Target, a MoaD/ThiS family protein from Bacteroidota: MTITVLMFGRIAELTGAQRQTLHDIPDTNRLQQHVTQMYPDMANLTYSIAVNTVMIRENTALTDGDTIALMPPFSGG

Starting nanobody, numbered sequentially along the chain: EVQLVESGGGVVQPGGSLRLSCAASGSTSGIFAMAWYRQAPGKQRELVALILSSGYTYSADSVKGRFTISRVNAKDTVYLQMNSLRPEDTALYYCYMDLKRGREFFDYWGQGTLVTVSS

A model of the two together, with the target as the first chain:
Amino acid sequence: MTITVLMFGRIAELTGAQRQTLHDIPDTNRLQQHVTQMYPDMANLTYSIAVNTVMIRENTALTDGDTIALMPPFSGG
Amino acid sequence: EVQLVESGGGVVQPGGSLRLSCAASGSTSGIFAMAWYRQAPGKQRELVALILSSGYTYSADSVKGRFTISRVNAKDTVYLQMNSLRPEDTALYYCYMDLKRGREFFDYWGQGTLVTVSS
Repeated sequence: MTITVLMFGRIAELTGAQRQTLHDIPDTNRLQQHVTQMYPDMANLTYSIAVNTVMIRENTALTDGDTIALMPPFSGG
Repeated sequence: EVQLVESGGGVVQPGGSLRLSCAASGSTSGIFAMAWYRQAPGKQRELVALILSSGYTYSADSVKGRFTISRVNAKDTVYLQMNSLRPEDTALYYCYMDLKRGREFFDYWGQGTLVTVSS
């Protein structure tokens, strides 16, 4: 089970990557835990998550081939 | 192969407005995200605004309320409307595009369009 994580803005600067492939991450809570373990400074960064371009607000199950975007939080008008 | 061409840059007085355009040509199927970045002299390139193919938009805090990203769904063109421009907005503005085709991802950058805000 493989997912692709896209990283934008300060997230990409912090991680040094625009994209990363992850394996066997079952939901977005586990994704956040994994990312913080790999990049501890992510714990200090607030960010938003989209799954297949749809913004999510709660723990969301992931399936093979899902594309996740980690984005800077809220953009006001 | 995709090519991105920015336009609309120029010299403008503080408080003025500009509209940047980014036209994509070539094989543009699978667009996932489009964005504008900028780089001022001596600074790192920074994300200014982002739009996902779903229509979700983001603008950086430094331009919030002044800059708006938009896309015409029937065209592979993204716009950046810049209002209430300030000297600190002076930078080279780059268009960015991320495409997904099957299991492969492709990212493209334009050459940039210069925006200068000075009296």

All structures and binding effects described here were predicted, and none of the nanobodies was made or assayed.

## Round 1

S54Y+Y58F+S59N, all in CDR2, was expected to reduce affinity, and the starting design remained the incumbent. Originally, Ser54 hydrogen-bonded to the backbone of target Thr53, Tyr58 lay against target Pro72, and Ser59 had no stable partner. The variant could not be placed reliably, leaving the cause unresolved.

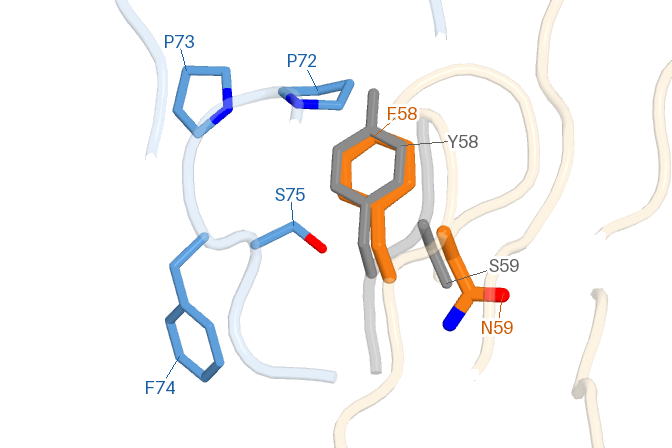
Y58F and S59N near target Pro72, Pro73, Phe74 and Ser75, with old side chains gray, new ones orange and target residues blue. These views use one predicted model apiece and draw its polar contacts as dashes; the description keeps to bonds found in a majority of the models.

## Round 2

Y56M+F105L left the modelled interaction essentially unchanged and was not retained. In CDR2, Met56 kept the contact with target Met55 but lost Met71. In CDR3, Leu105 covered target Thr4, Leu6 and Thr67 as phenylalanine had, and met Arg19 through a backbone hydrogen bond. This patch appeared to accept an aliphatic side chain as well as a ring.

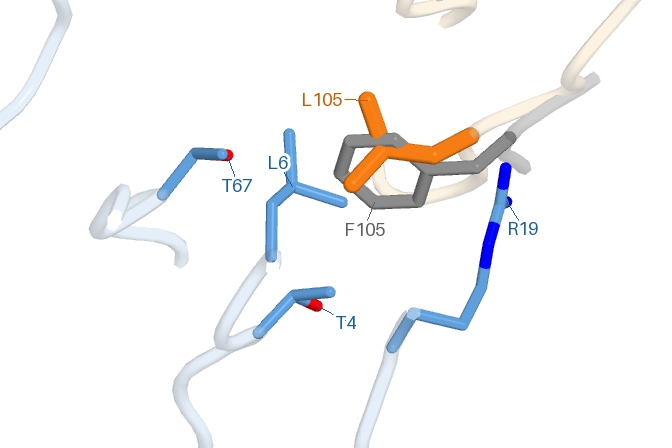
F105L beside target Thr4, Leu6, Arg19 and Thr67.

## Round 3

With L52F+Y56Q in CDR2, the modelled interaction became stronger, and this variant became the incumbent. Leu52 had touched target Thr53 and Met71, whereas Phe52 also reached Ala50 and Ala69, plausibly filling this largely nonpolar patch more completely. Gln56 exchanged the tyrosine's packing for a hydrogen bond to the backbone of target Met55. Neither mutation was examined alone, so the gain belonged to the pair.

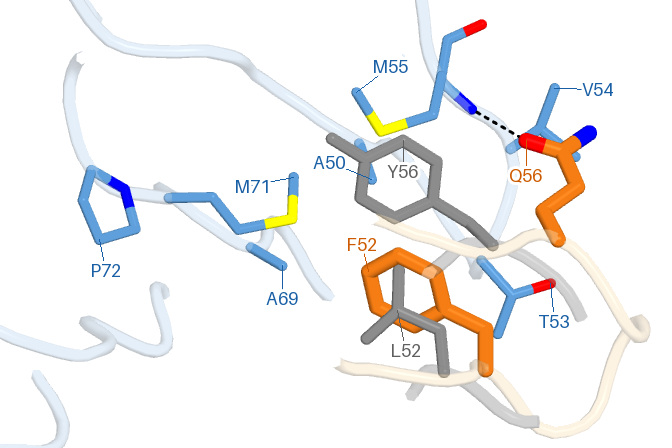
L52F and Y56Q with target Ala50, Thr53, Met55, Ala69 and Met71.

## Round 4

L50F+F52L+F105W was expected to reduce affinity sharply and was discarded. It enlarged CDR2 residue 50, which rested on target Phe8, reversed the recent change at 52, and placed a bulkier ring in CDR3, where Phe105 met target Leu6. Crowding was possible, but no dependable model of the complex emerged.

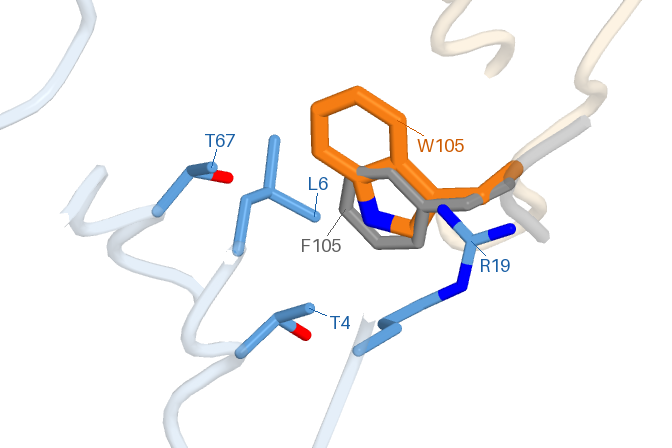
F105W near target Thr4, Leu6, Arg19 and Thr67.

## Round 5

Y58R was expected to enhance affinity and was carried forward. Tyr58 had contacted target Met71, Pro72 and Phe74. Arg58 instead lay along Met55, Phe74 and Gly76, while framework Lys64 gained a hydrogen bond to target Ser75. A flexible chain may have suited the target's C-terminal tail better than a rigid ring, even though nanobody Ser54 and Gln56 lost their hydrogen bonds to the target backbone.

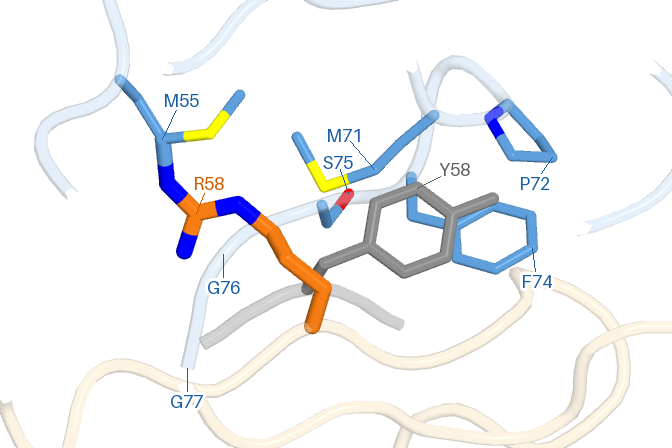
Y58R among target Met55, Met71, Pro72, Phe74 and Gly76.

## Round 6

A33E+F52D+F105E greatly weakened the modelled interaction and was rejected. Ala33 in CDR1 had only grazed target Phe8, but both phenylalanines had covered substantial, mostly uncharged patches. No reliable binding mode was found. Burying carboxylates at such sites would probably be costly because they must shed water.

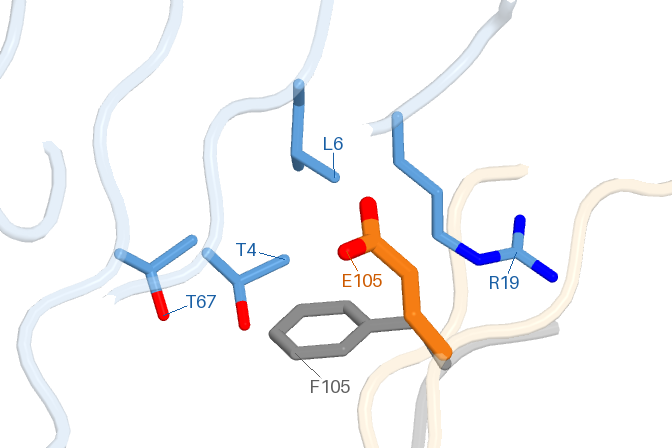
F105E, overlaid on the earlier design's pose, with target Thr4, Leu6, Arg19 and Thr67.

## Round 7

R58V made no appreciable difference to predicted affinity, so Arg58 stayed. Valine touched only target Phe74, giving up Met55 and Gly76, but nanobody Ser54 and Gln56 recovered their hydrogen bonds to the target backbone. Gains and losses may have balanced, and a positive charge at 58 appeared unnecessary.

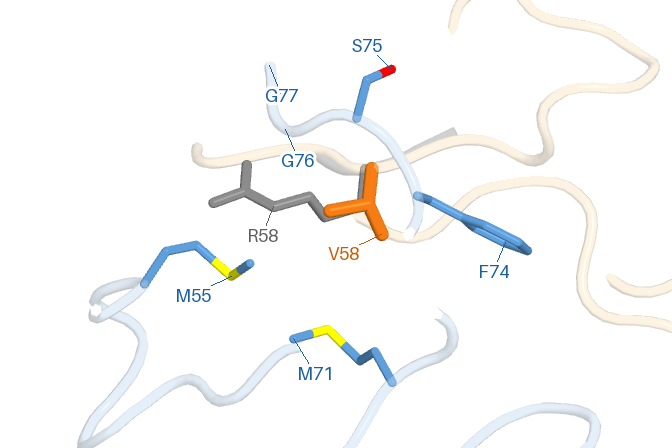
R58V near target Met55, Phe74 and Gly76.

## Round 8

For L50D, a large reduction in affinity was expected, and the incumbent stood. Leu50 had packed against target Phe8, and the aspartate variant could not be positioned with confidence. As a lone mutation, it suggested that this aromatic surface needed a hydrophobic partner and tolerated a short, charged one poorly.

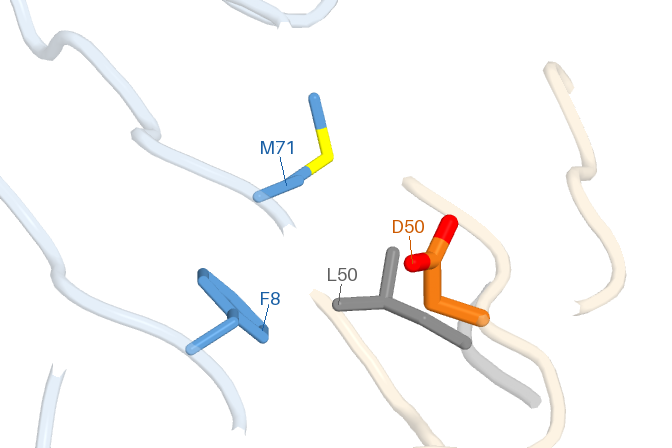
L50D beside target Phe8 and Met71.

## Round 9

The modelled interaction became much weaker with K100R+R103K+D107L in CDR3, which was dropped. Arg100 preserved the lysine's hydrogen bond to the backbone of target Gly65 but not the one to Thr67. Lys103 failed to maintain the salt bridge to target Asp64, and Leu107 traded a salt bridge with target Arg19 for packing on Gln18. Conserving charge at 100 and 103 thus did not conserve the contacts, although each mutation's share of the loss was unknown.

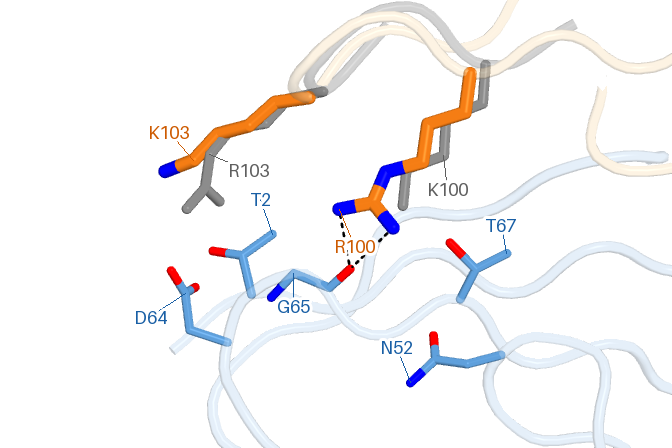
K100R and R103K near target Asp64, Gly65 and Thr67.

## Round 10

F106Y was expected to leave affinity about the same and was not adopted. Either ring at this CDR3 position merely brushed target Arg19, and the added hydroxyl found no partner on the target.

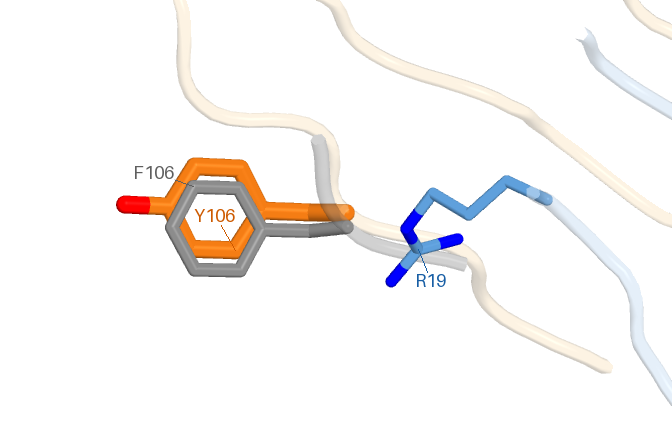
F106Y near target Arg19.

## Round 11

S59A+K100M weakened the modelled interaction, leaving the incumbent in place. Residue 59 was marginal to the interface before and after. Met100, lacking the lysine's amino group, lost the hydrogen bonds to target Gly65 and Thr67, which seemed the likelier cause.

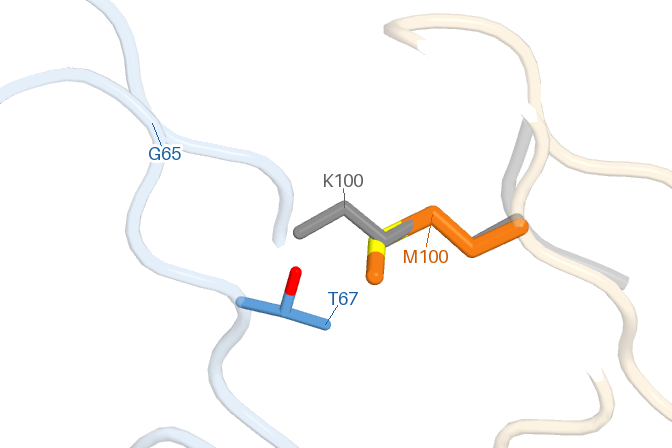
K100M beside target Gly65 and Thr67.

## Round 12

S54R was expected to reduce affinity and was set aside. Arg54 hydrogen-bonded to target Thr53 as serine had and also packed against it, while nanobody Ser59 gained a backbone hydrogen bond with target Ser75. These contacts did not account for the decline.

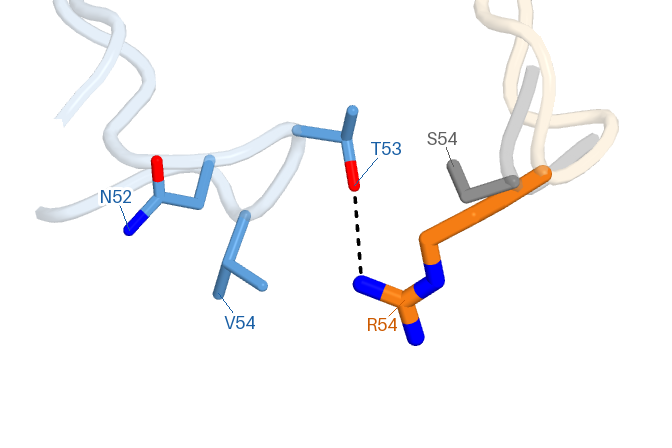
S54R with target Asn52, Thr53 and Val54.

## Round 13

After F32Y+R103S, the modelled interaction was weaker, and the incumbent was kept. Tyr32 in CDR1 retained the phenylalanine's packing on target Leu6, Thr53 and Thr67. Ser103 could not replace the salt bridge to target Asp64, a plausible explanation, although a cost from the tyrosine hydroxyl was not excluded.

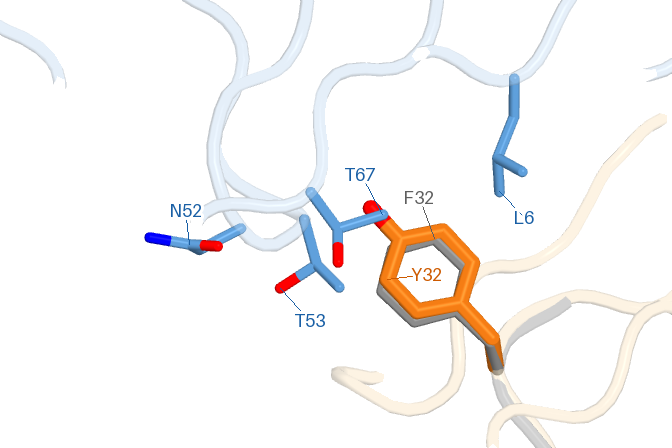
F32Y against target Leu6, Asn52, Thr53 and Thr67.

## Round 14

F32T+F52W was expected to reduce affinity severely and was not pursued. It shrank one aromatic residue and enlarged another, both of which had bordered target Thr53. Threonine may have left a gap and tryptophan may have been too large, but the complex was too uncertain to show either.

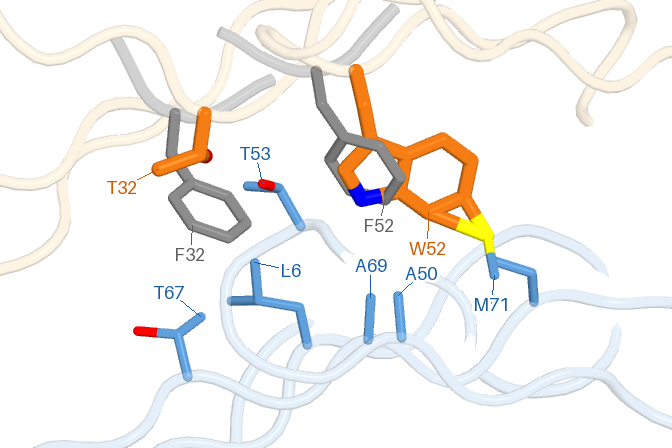
F32T and F52W near target Leu6, Ala50, Thr53, Thr67, Ala69 and Met71.

## Round 15

R58S+D98E+D107H strengthened the modelled interaction and supplied the next incumbent. Ser58 touched only target Phe74, and nanobody Ser54 and Gln56 regained their hydrogen bonds to the target backbone. In CDR3, the longer Glu98 packed on target Leu6, which aspartate had scarcely reached. His107 gave up the salt bridge to target Arg19 and instead hydrogen-bonded to and packed against Gln18. The benefit could not be assigned to any one mutation.

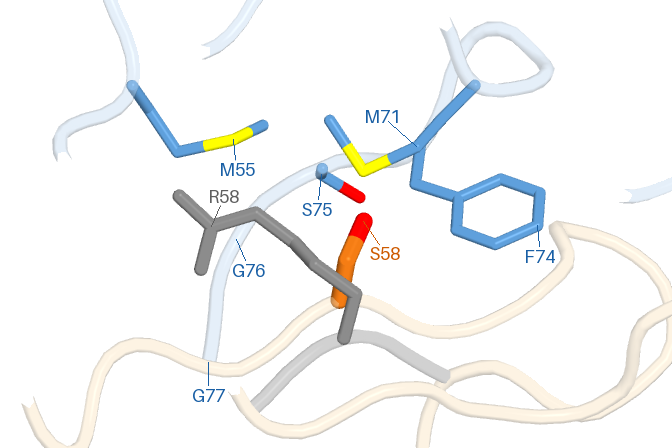
R58S near target Met55, Phe74 and Gly76.

## Round 16

T57G+S58G in CDR2 was expected to enhance affinity, and both glycines were retained. Thr57 had made no steady contact, and Ser58 had rested on target Phe74. The glycines only skimmed the target's tail, from Phe74 to Gly77, but nanobody Leu50 now packed on Phe74 as well as Phe8. Removing the side chains may have let the tail settle closer to this leucine.

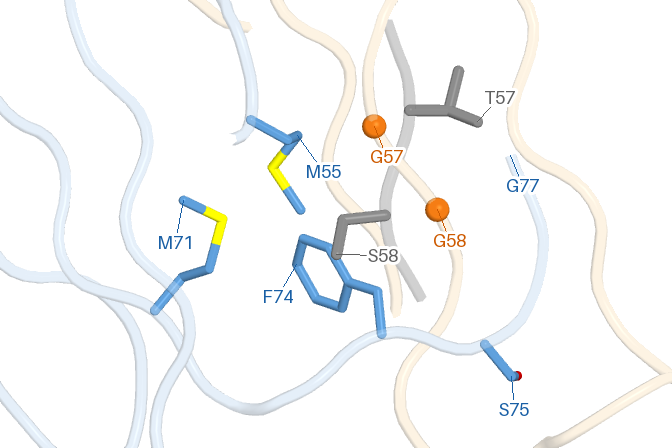
T57G and S58G alongside target Phe74, Ser75 and Gly77.

## Round 17

With L50V+S59M+K100Y, the modelled interaction weakened markedly, and the variant was rejected. The shorter Val50 kept target Phe74 but no longer reached Phe8. Met59 lost the backbone hydrogen bond with target Ser75, and Tyr100 lost the hydrogen bond to target Thr67. The salt bridge from nanobody Arg103 to target Asp64 also disappeared, so several losses probably contributed.

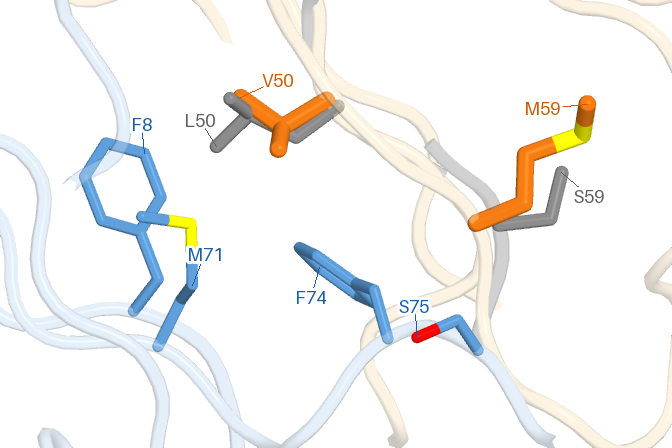
L50V and S59M near target Phe8, Met71, Phe74 and Ser75.

## Round 18

G58Y, which restored the starting residue, was expected to reduce affinity, and glycine stayed. The ring added packing on target Met55 and Phe74, but nanobody Ser54 and Gln56 lost their hydrogen bonds to the backbone of target Thr53 and Met55. In this setting, the extra packing apparently did not repay the disturbance to the rest of CDR2.

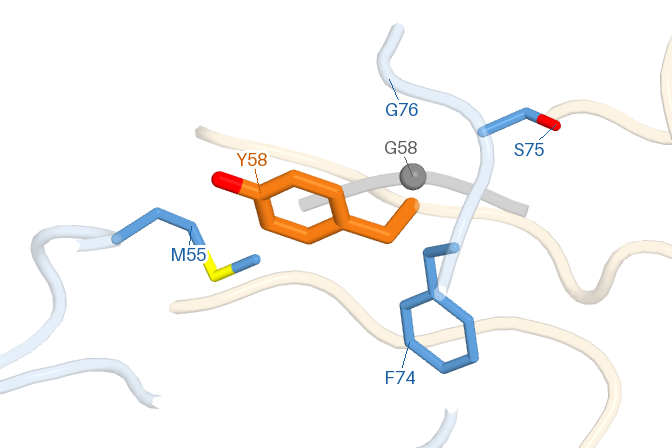
G58Y with target Met55, Phe74, Ser75 and Gly76.

## Round 19

F105Y+H107D left the modelled interaction about as strong as before, and the incumbent was unchanged. Tyr105 kept the phenylalanine's packing and hydrogen-bonded to target Thr67, although the backbone hydrogen bond to Arg19 was lost. Asp107 exchanged contacts with target Gln18 for a salt bridge to Arg19, which nanobody Glu98 also engaged. The two arrangements appeared comparable.

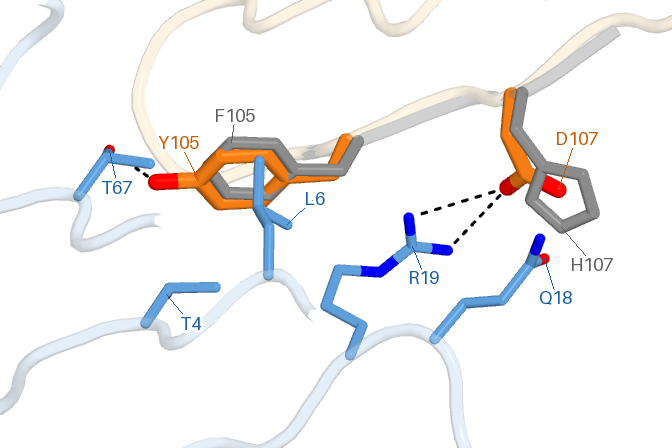
F105Y and H107D with target Thr4, Leu6, Gln18, Arg19 and Thr67.

## Final design and target preferences

The best design came from round 16 and carried L52F+Y56Q+T57G+Y58G+D98E+D107H relative to the start. Its interface was modelled with confidence, and its predicted affinity was far higher than that of the starting nanobody.

Final sequence: EVQLVESGGGVVQPGGSLRLSCAASGSTSGIFAMAWYRQAPGKQRELVALIFSSGQGGSADSVKGRFTISRVNAKDTVYLQMNSLRPEDTALYYCYMELKRGREFFHYWGQGTLVTVSS

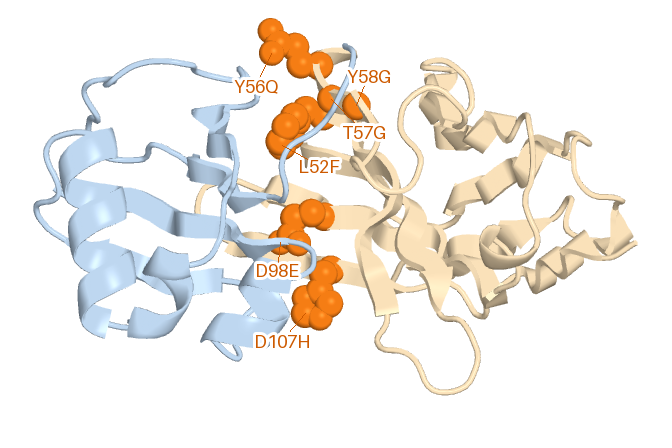
The final complex, with the target pale blue, the nanobody pale orange and side chains that differ from the start as orange spheres.

The predictions favored hydrophobic side chains of matching size over the target's strands. Nanobody Leu50 bridged target Phe8 and Phe74, Phe52 covered target Ala50, Thr53, Ala69 and Met71, and Phe32 and Phe105 shared target Leu6 and Thr67. Leucine and tyrosine were tolerated at 105 within paired mutations. Acidic residues and tryptophan were disfavored in this core, although only L50D was examined alone.

Around the core, the models favored Ser54 and Gln56 for hydrogen bonding to the target backbone, with glycines at 57 and 58 leaving room beside the target's tail. In CDR3, they favored Lys100 facing target Thr67 and Arg103 facing target Asp64. Every variant that replaced either was predicted to bind less well, though each carried other mutations. Position 107 accepted histidine toward target Gln18 or aspartate toward target Arg19. Arginine at 54 and tyrosine at 58 were best avoided, since each added contacts yet lowered predicted affinity.